Student: The target is a bacterial GDP-mannose pyrophosphatase: MPKKISEESLFDGILFSVQREKYQDEKEYIREFIRTKFEAVVVLPFTHDGKVILVEQFRAPVRSNLIEVVAGKVEEGEIPVEAAFRELEEETGYEAGNMVSLGKAFVTPGISTERSHYFLARDLKKGTPNPDEDENVHPIEVSMPEFERMLAEGQIEDTKSLVIYGLYRLWKGEQ

The starting minibinder is: NLLELKGGSKYEYFKAFMKEYKKENAEKIKRAKESAYDSDESKKLVDDVMRKFQEFMKEVKKELQ

A model of the two together, with the target as the first chain:
């Protein structure tokens, strides 16, 4: 276990802080990382006719529209399963009848503390249209074979979509 | 408090259910939050939530009959 010998906060924002920590092991070294003030949820939703619901949205840091699975932040006072239901409804207009946890994982532990919780959403019912700030999030329904082709051909440049697909396949193989 | 929810959406019932579930299951939630990546605790918590919510909705349907 490396020994932390000093620490400082370089930035403290609403969603995260940036930390610099010095460690002593065989040698001294510095680690700079993002400490998030939230956890995230990632949802893979299936319609009754077996389609997968994805979303397309603009991602400012990479200045691109990306095709992604449903995802969002766990809000204060929520637990992850609550956020999964909420984010699904907000981004797609669907209410899930069931949620299955596919587990949790660190997103990029080399540079951040962020952890995501993964869910399979089933028994979807179209809910009341959601007119909130997600006007720039556009739902897309694709068949599972098409989703798999999009993943295989690099049309989905989003790691959480690859991760949840892998978790889904492992879960399905255990059924 | 079911009378206050009469006529509400399934999601509104879920929110009311979760408010009480969190009060009654704080230790179970804490264990799931603190569990390791490869632990089944988070999965078991979600299964418990969904199972108990289904039971709650059966009671709601009986009260609305």
């Amino acid at each position: 276990m490396p020994k932390k010998i000093s620490e400082e906060s370089l930035f403290d924002g609403i969603l995260f802080s940036v930390q610099r920590e010095k460690y002593q092991d065989e040698k001294e070294y510095i680690r700079e990382f993002i400490r998030t003030k939230f956890e995230a949820v990632v949802v893979l939703p299936f319609t009754h006719d077996g389609k997968v619901i994805l979303v397309e949205q603009f991602r400012a840091p990479v200045r691109s529209n990306l095709i992604e699975v449903v995802a969002g932040k766990v809000e204060e006072g929520e637990i992850p399963v609550e956020a999964a239901f909420r984010e699904l409804e907000e981004e797609t207009g669907y209410e899930a009848g069931n949620m299955v946890s596919l587990g949790k994982a660190f997103v990029t532990p080399g540079i951040s503390t962020e952890r995501s919780h993964y869910f399979l959403a089933r028994d979807l019912k179209k809910g009341t249209p959601n007119p909130d700030e997600d006007e720039n999030v556009h739902p897309i329904e694709v068949s599972m074979p098409e989703f798999e082709r999009m993943l295989a051909e690099g049309q989905i440049e989003d790691t959480k979509s690859l991760v949840i697909y892998g978790l889904y396949r492992l879960w399905k193989g255990e059924q | 408090n079911l009378l206050e929810l009469k006529g509400g959406s399934k999601y509104e019932y879920f929110k009311a259910f979760m408010k009480e579930y969190k009060k009654e299951n704080a230790e179970k939630i804490k264990r799931a939050k603190e569990s390791a990546y490869d632990s089944d605790e988070s999965k078991k918590l979600v299964d418990d939530v969904m199972r108990k919510f289904q039971e709650f909705m059966k009671e709601v349907k009986k009260e609305l009959q």

Where do they meet?

Tutor: The binder's three helices and connecting loops cover the target's G77–E89 stretch and neighboring strands, including E95–K104, R115, H117 and F119. All structures and binding effects here are computed, not measured. Each candidate mutates the parent, the best binder so far.

Student: Binder Y11 lies against target F85 and E95, Y37 against K104 and A105, and V46 against V81, S101 and F119. Does Y11E+Y37K+V46E loosen the hold?

Tutor: Yes, the predicted hold is much reduced. E11 faces target E95's like charge, K37 only grazes the target, and E46 brings charge into a greasy patch. Any of these could contribute.

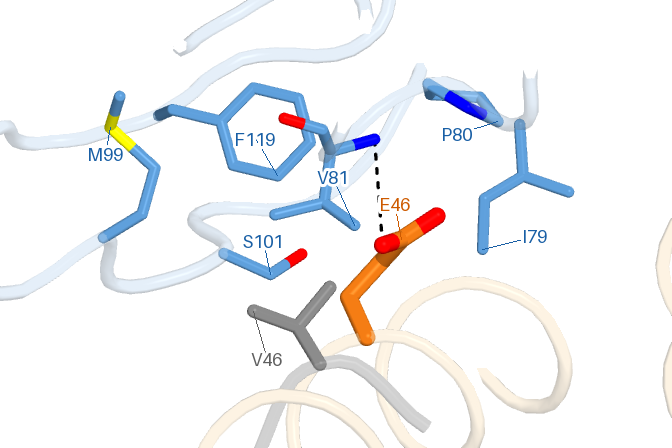
V46E near target V81, S101 and F119, with the old side chain gray, the new orange and target residues blue. Here and below, any dashes link polar atoms that lie close in one sampled model; some don't hold up in repeat predictions, and the text doesn't count them.

Student: How does Y37T alone, removing the ring beside target K104 and A105, change affinity?

Tutor: It probably raises it, making this the parent. T37 merely brushes target R115, but binder S39 gains a hydrogen bond to K104's backbone. The smaller residue may let the loop settle.

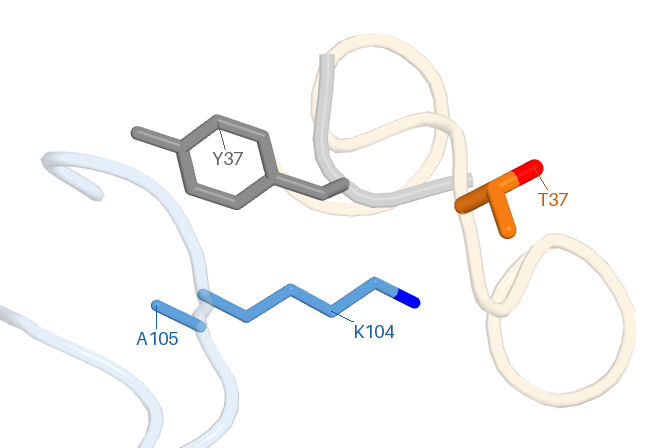
Y37T beside target K104 and A105.

Student: Binder D38 grazes target K104, while D40 and E63 have no lasting contacts. Does D38T+D40E+E63A improve on the parent?

Tutor: No, predicted binding declines sharply. The pose shifts, and binder S35 and S39 lose their hydrogen bonds to target K104. Residues making little contact may still shape the loop.

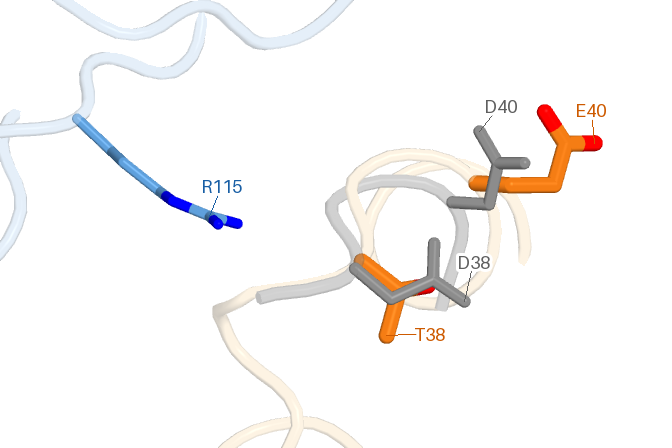
D38T and D40E near target R115, with the old binder overlaid on the new pose.

Student: Binder K22 bonds to target G77's backbone and pairs with E82; K33 has no steady partner. Is K22R+K33L stronger or weaker?

Tutor: Much weaker, as modelled. R22 keeps the salt bridge but misses target G77, while L33 meets P80. The missing bond may matter, though neither mutation is isolated.

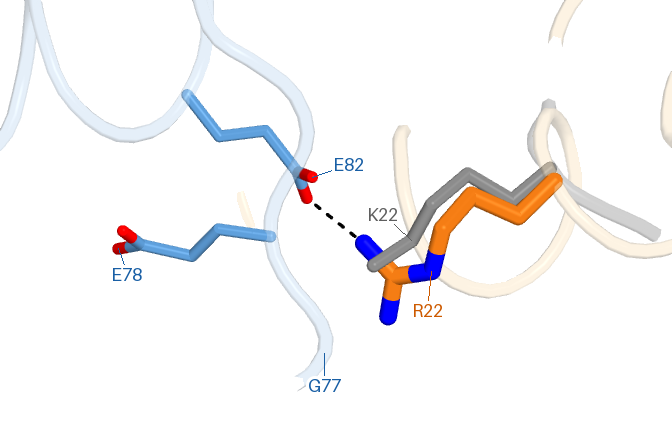
K22R with target G77, E78 and E82.

Student: Binder A36's backbone bonds to target R115, K43 rests on S101 and L102, and M50 on F85, N98 and M99. Does binding rise after A36S+K43R+M50Y?

Tutor: No, it is predicted to fall steeply. R43 gains a salt bridge to target E174, but S36 loses R115 and Y50 leaves F85. The added ion pair apparently cannot compensate.

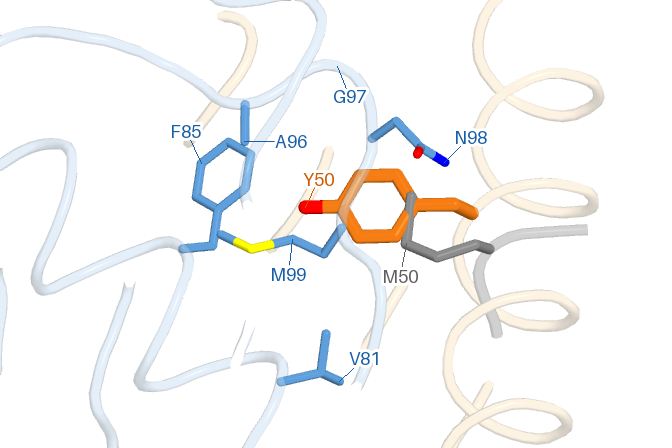
M50Y among target F85, G97, N98 and M99.

Student: Binder S9 and K10 skim target E95, K10 also G97, and S42 hydrogen-bonds to K104. Does S9T+K10Q+S42E weaken the hold?

Tutor: No, the computed hold becomes firmer, giving a new parent. Q10 hydrogen-bonds to target E95 and A96's backbone, and E42 to H117, while T9 stays peripheral. These polar links at separate spots plausibly help.

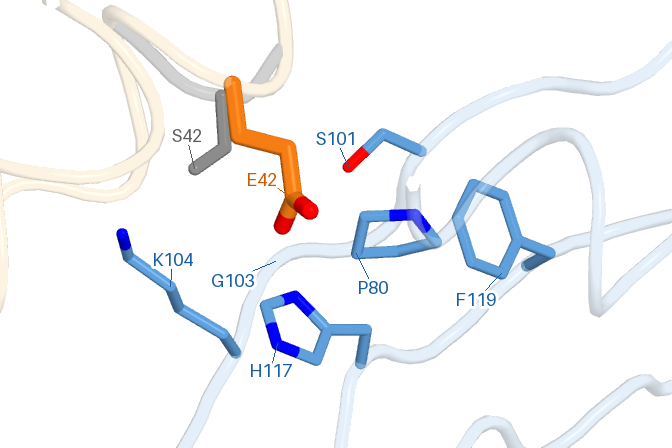
S42E near target K104 and H117.

Student: Binder F14 touches target F85, and K22 still holds G77 and E82. What does F14L+K22R do to affinity?

Tutor: It probably raises it, and both carry forward. L14 meets target E82 and F85, and binder T9 gains a hydrogen bond to E89. This time R22 keeps G77 as well as E82, suggesting that arginine's fit depends on its surroundings.

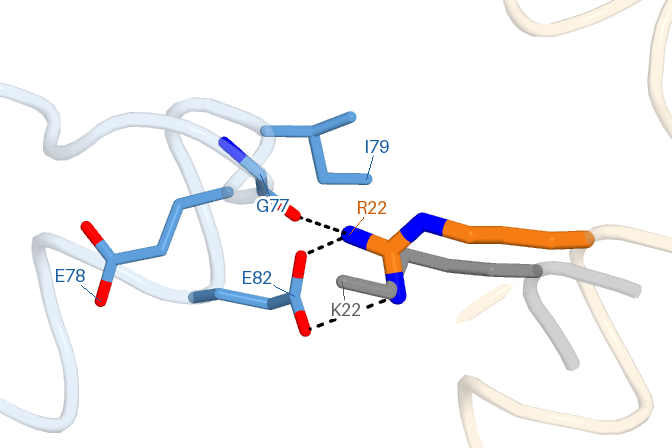
K22R beside target G77, I79 and E82.

Student: Binder K33 grazes target R115, S35's backbone bonds to K104, and T37 touches F106. Does K33L+S35G+T37L beat the parent?

Tutor: Yes, predicted binding improves, so it becomes the parent. L33 covers target G77, E78 and I79, and the backbones of G35 and L37 both bond to K104. Leucine may shield I79 while glycine eases the turn, but the credit cannot be divided.

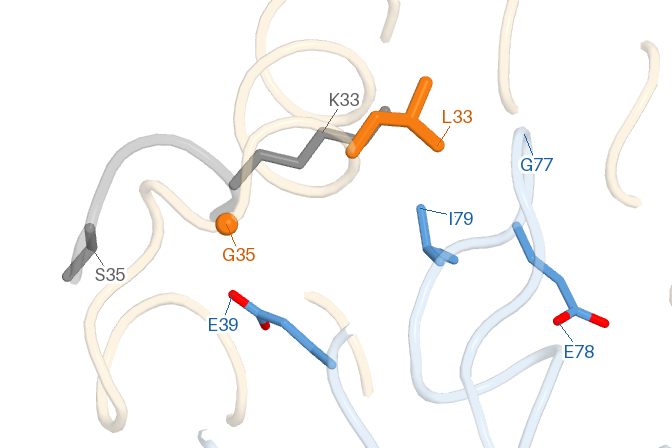
K33L and S35G near target G77, E78 and I79, with the old binder overlaid on the new pose.

Student: Binder E42 leans on target H117 and hydrogen-bonds to it. Is E42N stronger or weaker?

Tutor: Far weaker, by prediction. N42 hardly reaches H117, and contacts fade at distant binder positions 9–11 too. Glutamate's reach, charge or both probably steady the interface.

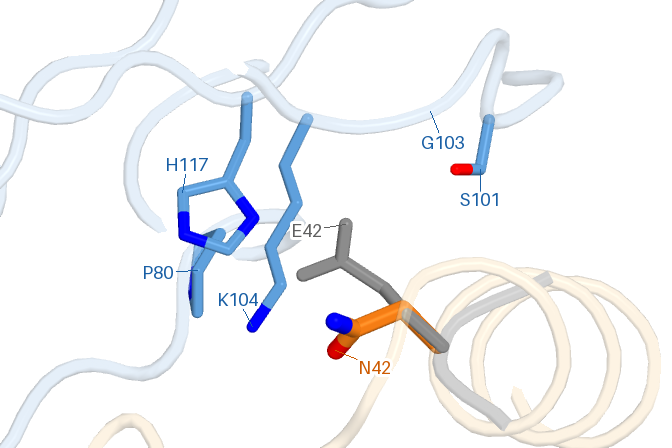
E42N near target S101, K104 and H117.

Student: Binder A32 touches target I79, K43 lies on S101 and L102, and Q54 skims G97 and N98. Does A32R+K43E+Q54K increase binding?

Tutor: No, modelled binding falls. R32 pairs with target E39 and K54 bonds to N98, but E43 disengages and binder L33 leaves E78 and I79. The lost packing may outweigh the polar gains.

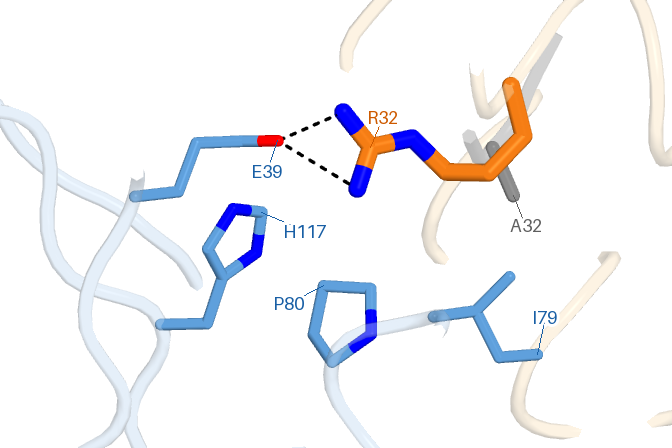
A32R with target E39, I79 and P80.

Student: Binder L14 meets target E82 and F85, L37's backbone bonds to K104, and F53 touches F85. Does L14Q+L37T+F53L reduce the hold?

Tutor: Yes, greatly, in the prediction. Q14 retains only F85, T37 loses the K104 bond, and L53 loses contact. Thinner hydrophobic cover over target F85 is a plausible cause.

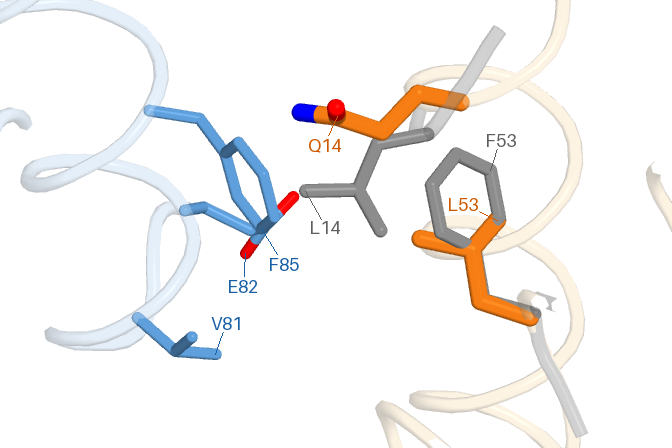
L14Q and F53L around target V81, E82 and F85.

Student: Binder R22 holds target G77 and E82, K43 contacts S101 and L102, and L45 brushes I79. How does R22A+K43Q+L45Y affect affinity?

Tutor: It probably lowers it greatly. Q43 bonds to target S101's backbone and Y45 rests on I79, but A22 reaches nothing. Binder K15 takes over pairing with E82, apparently an inadequate replacement.

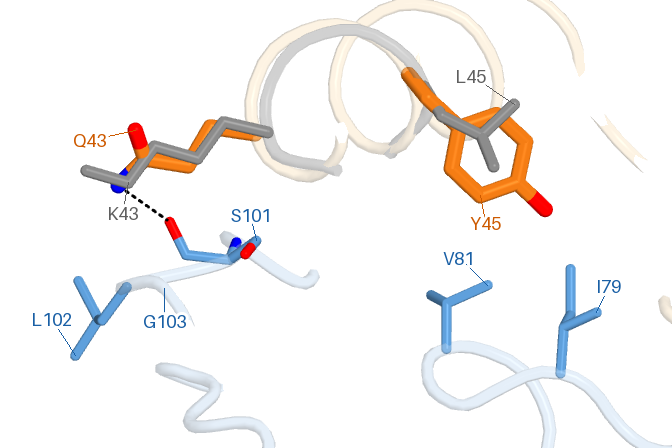
K43Q and L45Y near target I79, S101 and L102.

Student: Binder Q10 touches target F85 and bonds to E89, E95 and A96; A32 meets I79; M50 spans F85, N98 and M99. Is Q10Y+A32W+M50L an improvement?

Tutor: No, computed binding declines badly. W32 spreads over target E78–P80 and L50 meets V81, F85 and M99, but Y10 makes none of glutamine's hydrogen bonds. Bulk seems a poor substitute for them.

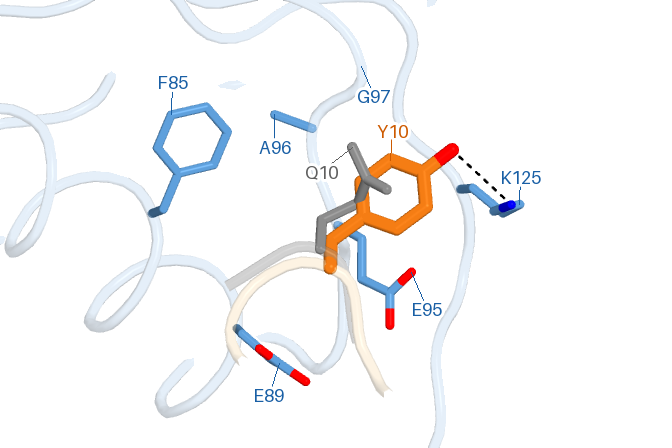
Q10Y near target E89, E95 and A96.

Student: Besides those Q10 contacts, binder Y11 rests on target F85 and R86 and bonds to E78 and E89, while L33 covers G77–I79. Is Q10E+Y11R+L33F stronger or weaker?

Tutor: It is expected to be much weaker. F33 keeps leucine's partners. E10 pairs with target K125 but sits near negative E95, and R11 pairs with E89 but leaves F85. Repulsion and lost packing may outweigh the salt bridges.

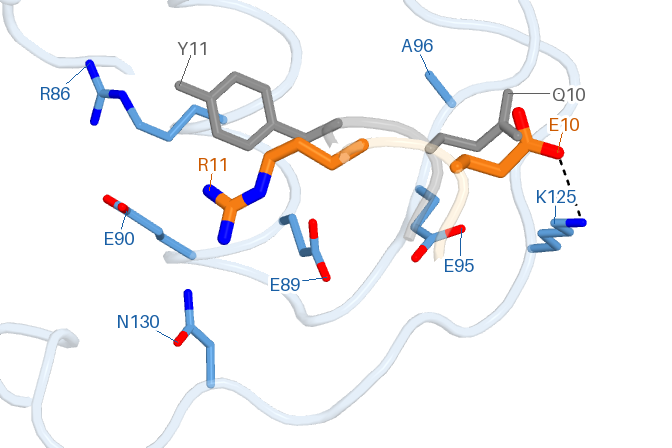
Q10E and Y11R near target R86, E89, E95 and K125.

Student: Binder R22 links target G77 and E82. Does binding rise with R22F?

Tutor: No, predicted binding plunges, and no reliable pose emerges. Phenylalanine offers neither a side-chain hydrogen bond nor positive charge, which this acidic spot seems to need.

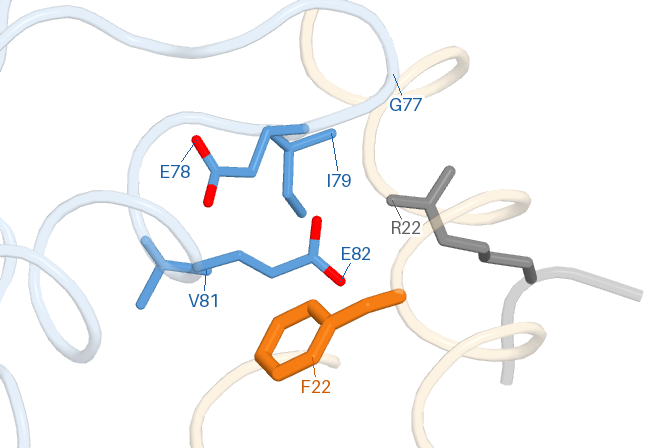
R22F near target G77 and E82, with the variant overlaid on the parent's pose.

Student: Binder L14 touches target E82 and F85, R22 holds G77 and E82, and E42 holds H117. Does L14Y+R22M+E42I loosen the grip?

Tutor: Yes, the predicted grip is far weaker, with no trustworthy placement to inspect. Removing polar groups at both 22 and 42 could explain it, leaving Y14's effect unknown.

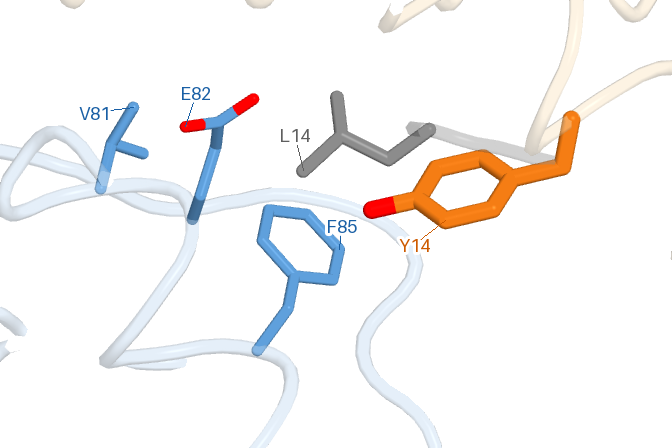
L14Y near target V81, E82 and F85, with the variant overlaid on the parent's pose.

Student: The backbones of binder G35 and L37 bond to target K104, and E42 bonds to H117. How does G35Q+L37T+E42Y change affinity?

Tutor: It probably lowers it. Y42 still bonds to H117 and T37 to K104, but Q35's backbone switches to target R115, and binder L33 leaves G77 and E78. A rearranged loop may be responsible.

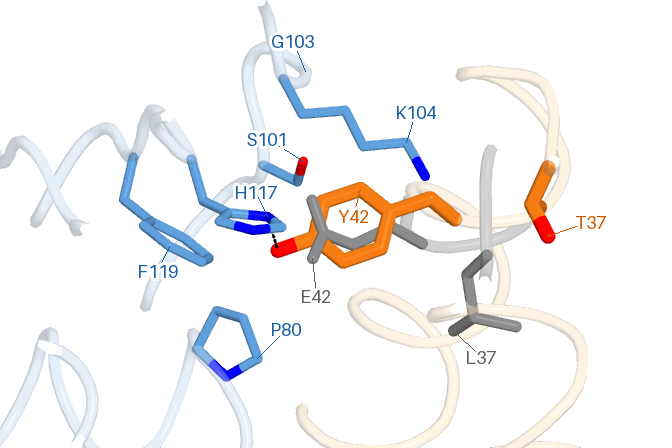
E42Y and L37T near target K104 and H117.

Student: Binder S39 bonds to target K104's backbone, E42 to H117, and K43 rests on S101 and L102. Does S39L+E42R+K43R bind better than the parent?

Tutor: No, far worse, as modelled, and in a different pose. L39 meets target T113, R42 abandons H117, and R43 lands beside positive R115. Added positive charge probably suits this basic region poorly.

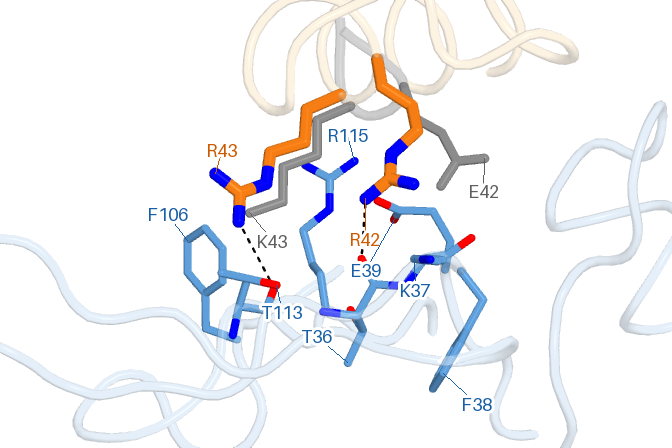
K43R and E42R near target F106, T113 and R115, with the old binder overlaid on the new pose.

Student: Binder Y11 contacts target E78, F85, R86 and E89; L14 meets E82 and F85; L45 grazes I79. Is Y11M+L14M+L45I stronger or weaker?

Tutor: Much weaker, by prediction. M11 only skims F85 and E89, M14 keeps just F85, and I45 loses contact. Binder T9 and Q10 also release E89, so tyrosine may help seat that helix end.

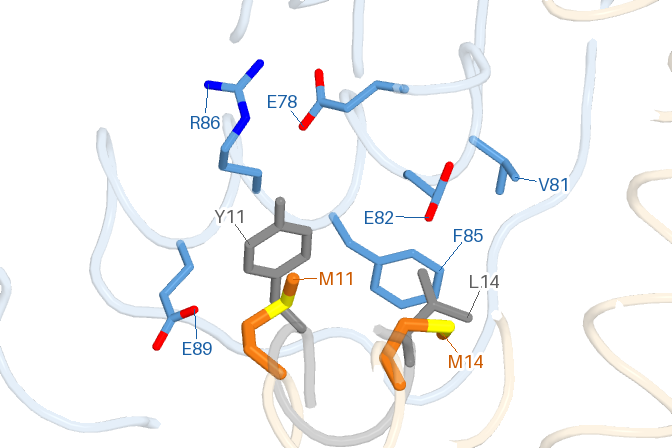
Y11M and L14M near target E82, F85, R86 and E89.

Student: Which design is best overall?

Tutor: The K33L+S35G+T37L candidate. It differs from the start by S9T+K10Q+F14L+K22R+K33L+S35G+Y37L+S42E and is predicted to bind far better, with a confidently modelled interface: NLLELKGGTQYEYLKAFMKEYRKENAEKIKRALEGALDSDEEKKLVDDVMRKFQEFMKEVKKELQ

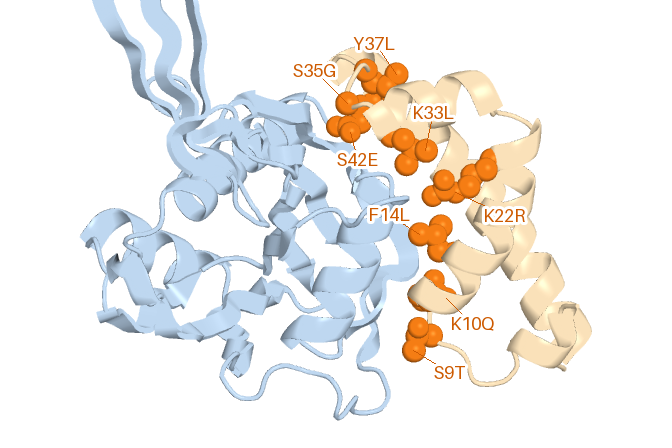
The final complex, with the target pale blue, the binder pale orange and changed side chains as orange spheres.

Student: What does this target want from a binder?

Tutor: The predictions favor hydrophobic cover flanked by polar anchors. Binder Y11, L14, M50 and F53 surround target F85, V46 meets V81 and F119, and I29, A32 and L33 cover I79.

For anchors, they favor lysine or arginine at binder 22, reaching target G77 and E82, and glutamate at 42, reaching H117. Binder T9 and Q10 supply hydrogen bonds around target E89–A96, while G35, L37 and S39 hold K104 through bonds involving backbone atoms. Binder K43 lies along target S101 and L102.

They disfavor phenylalanine at binder 22, asparagine at 42 and, in the starting loop, tyrosine at 37. Evidence from combined mutations is less certain, but argues against placing acids near target E95 or F119, adding positive charge near R115, or trading packing for salt bridges.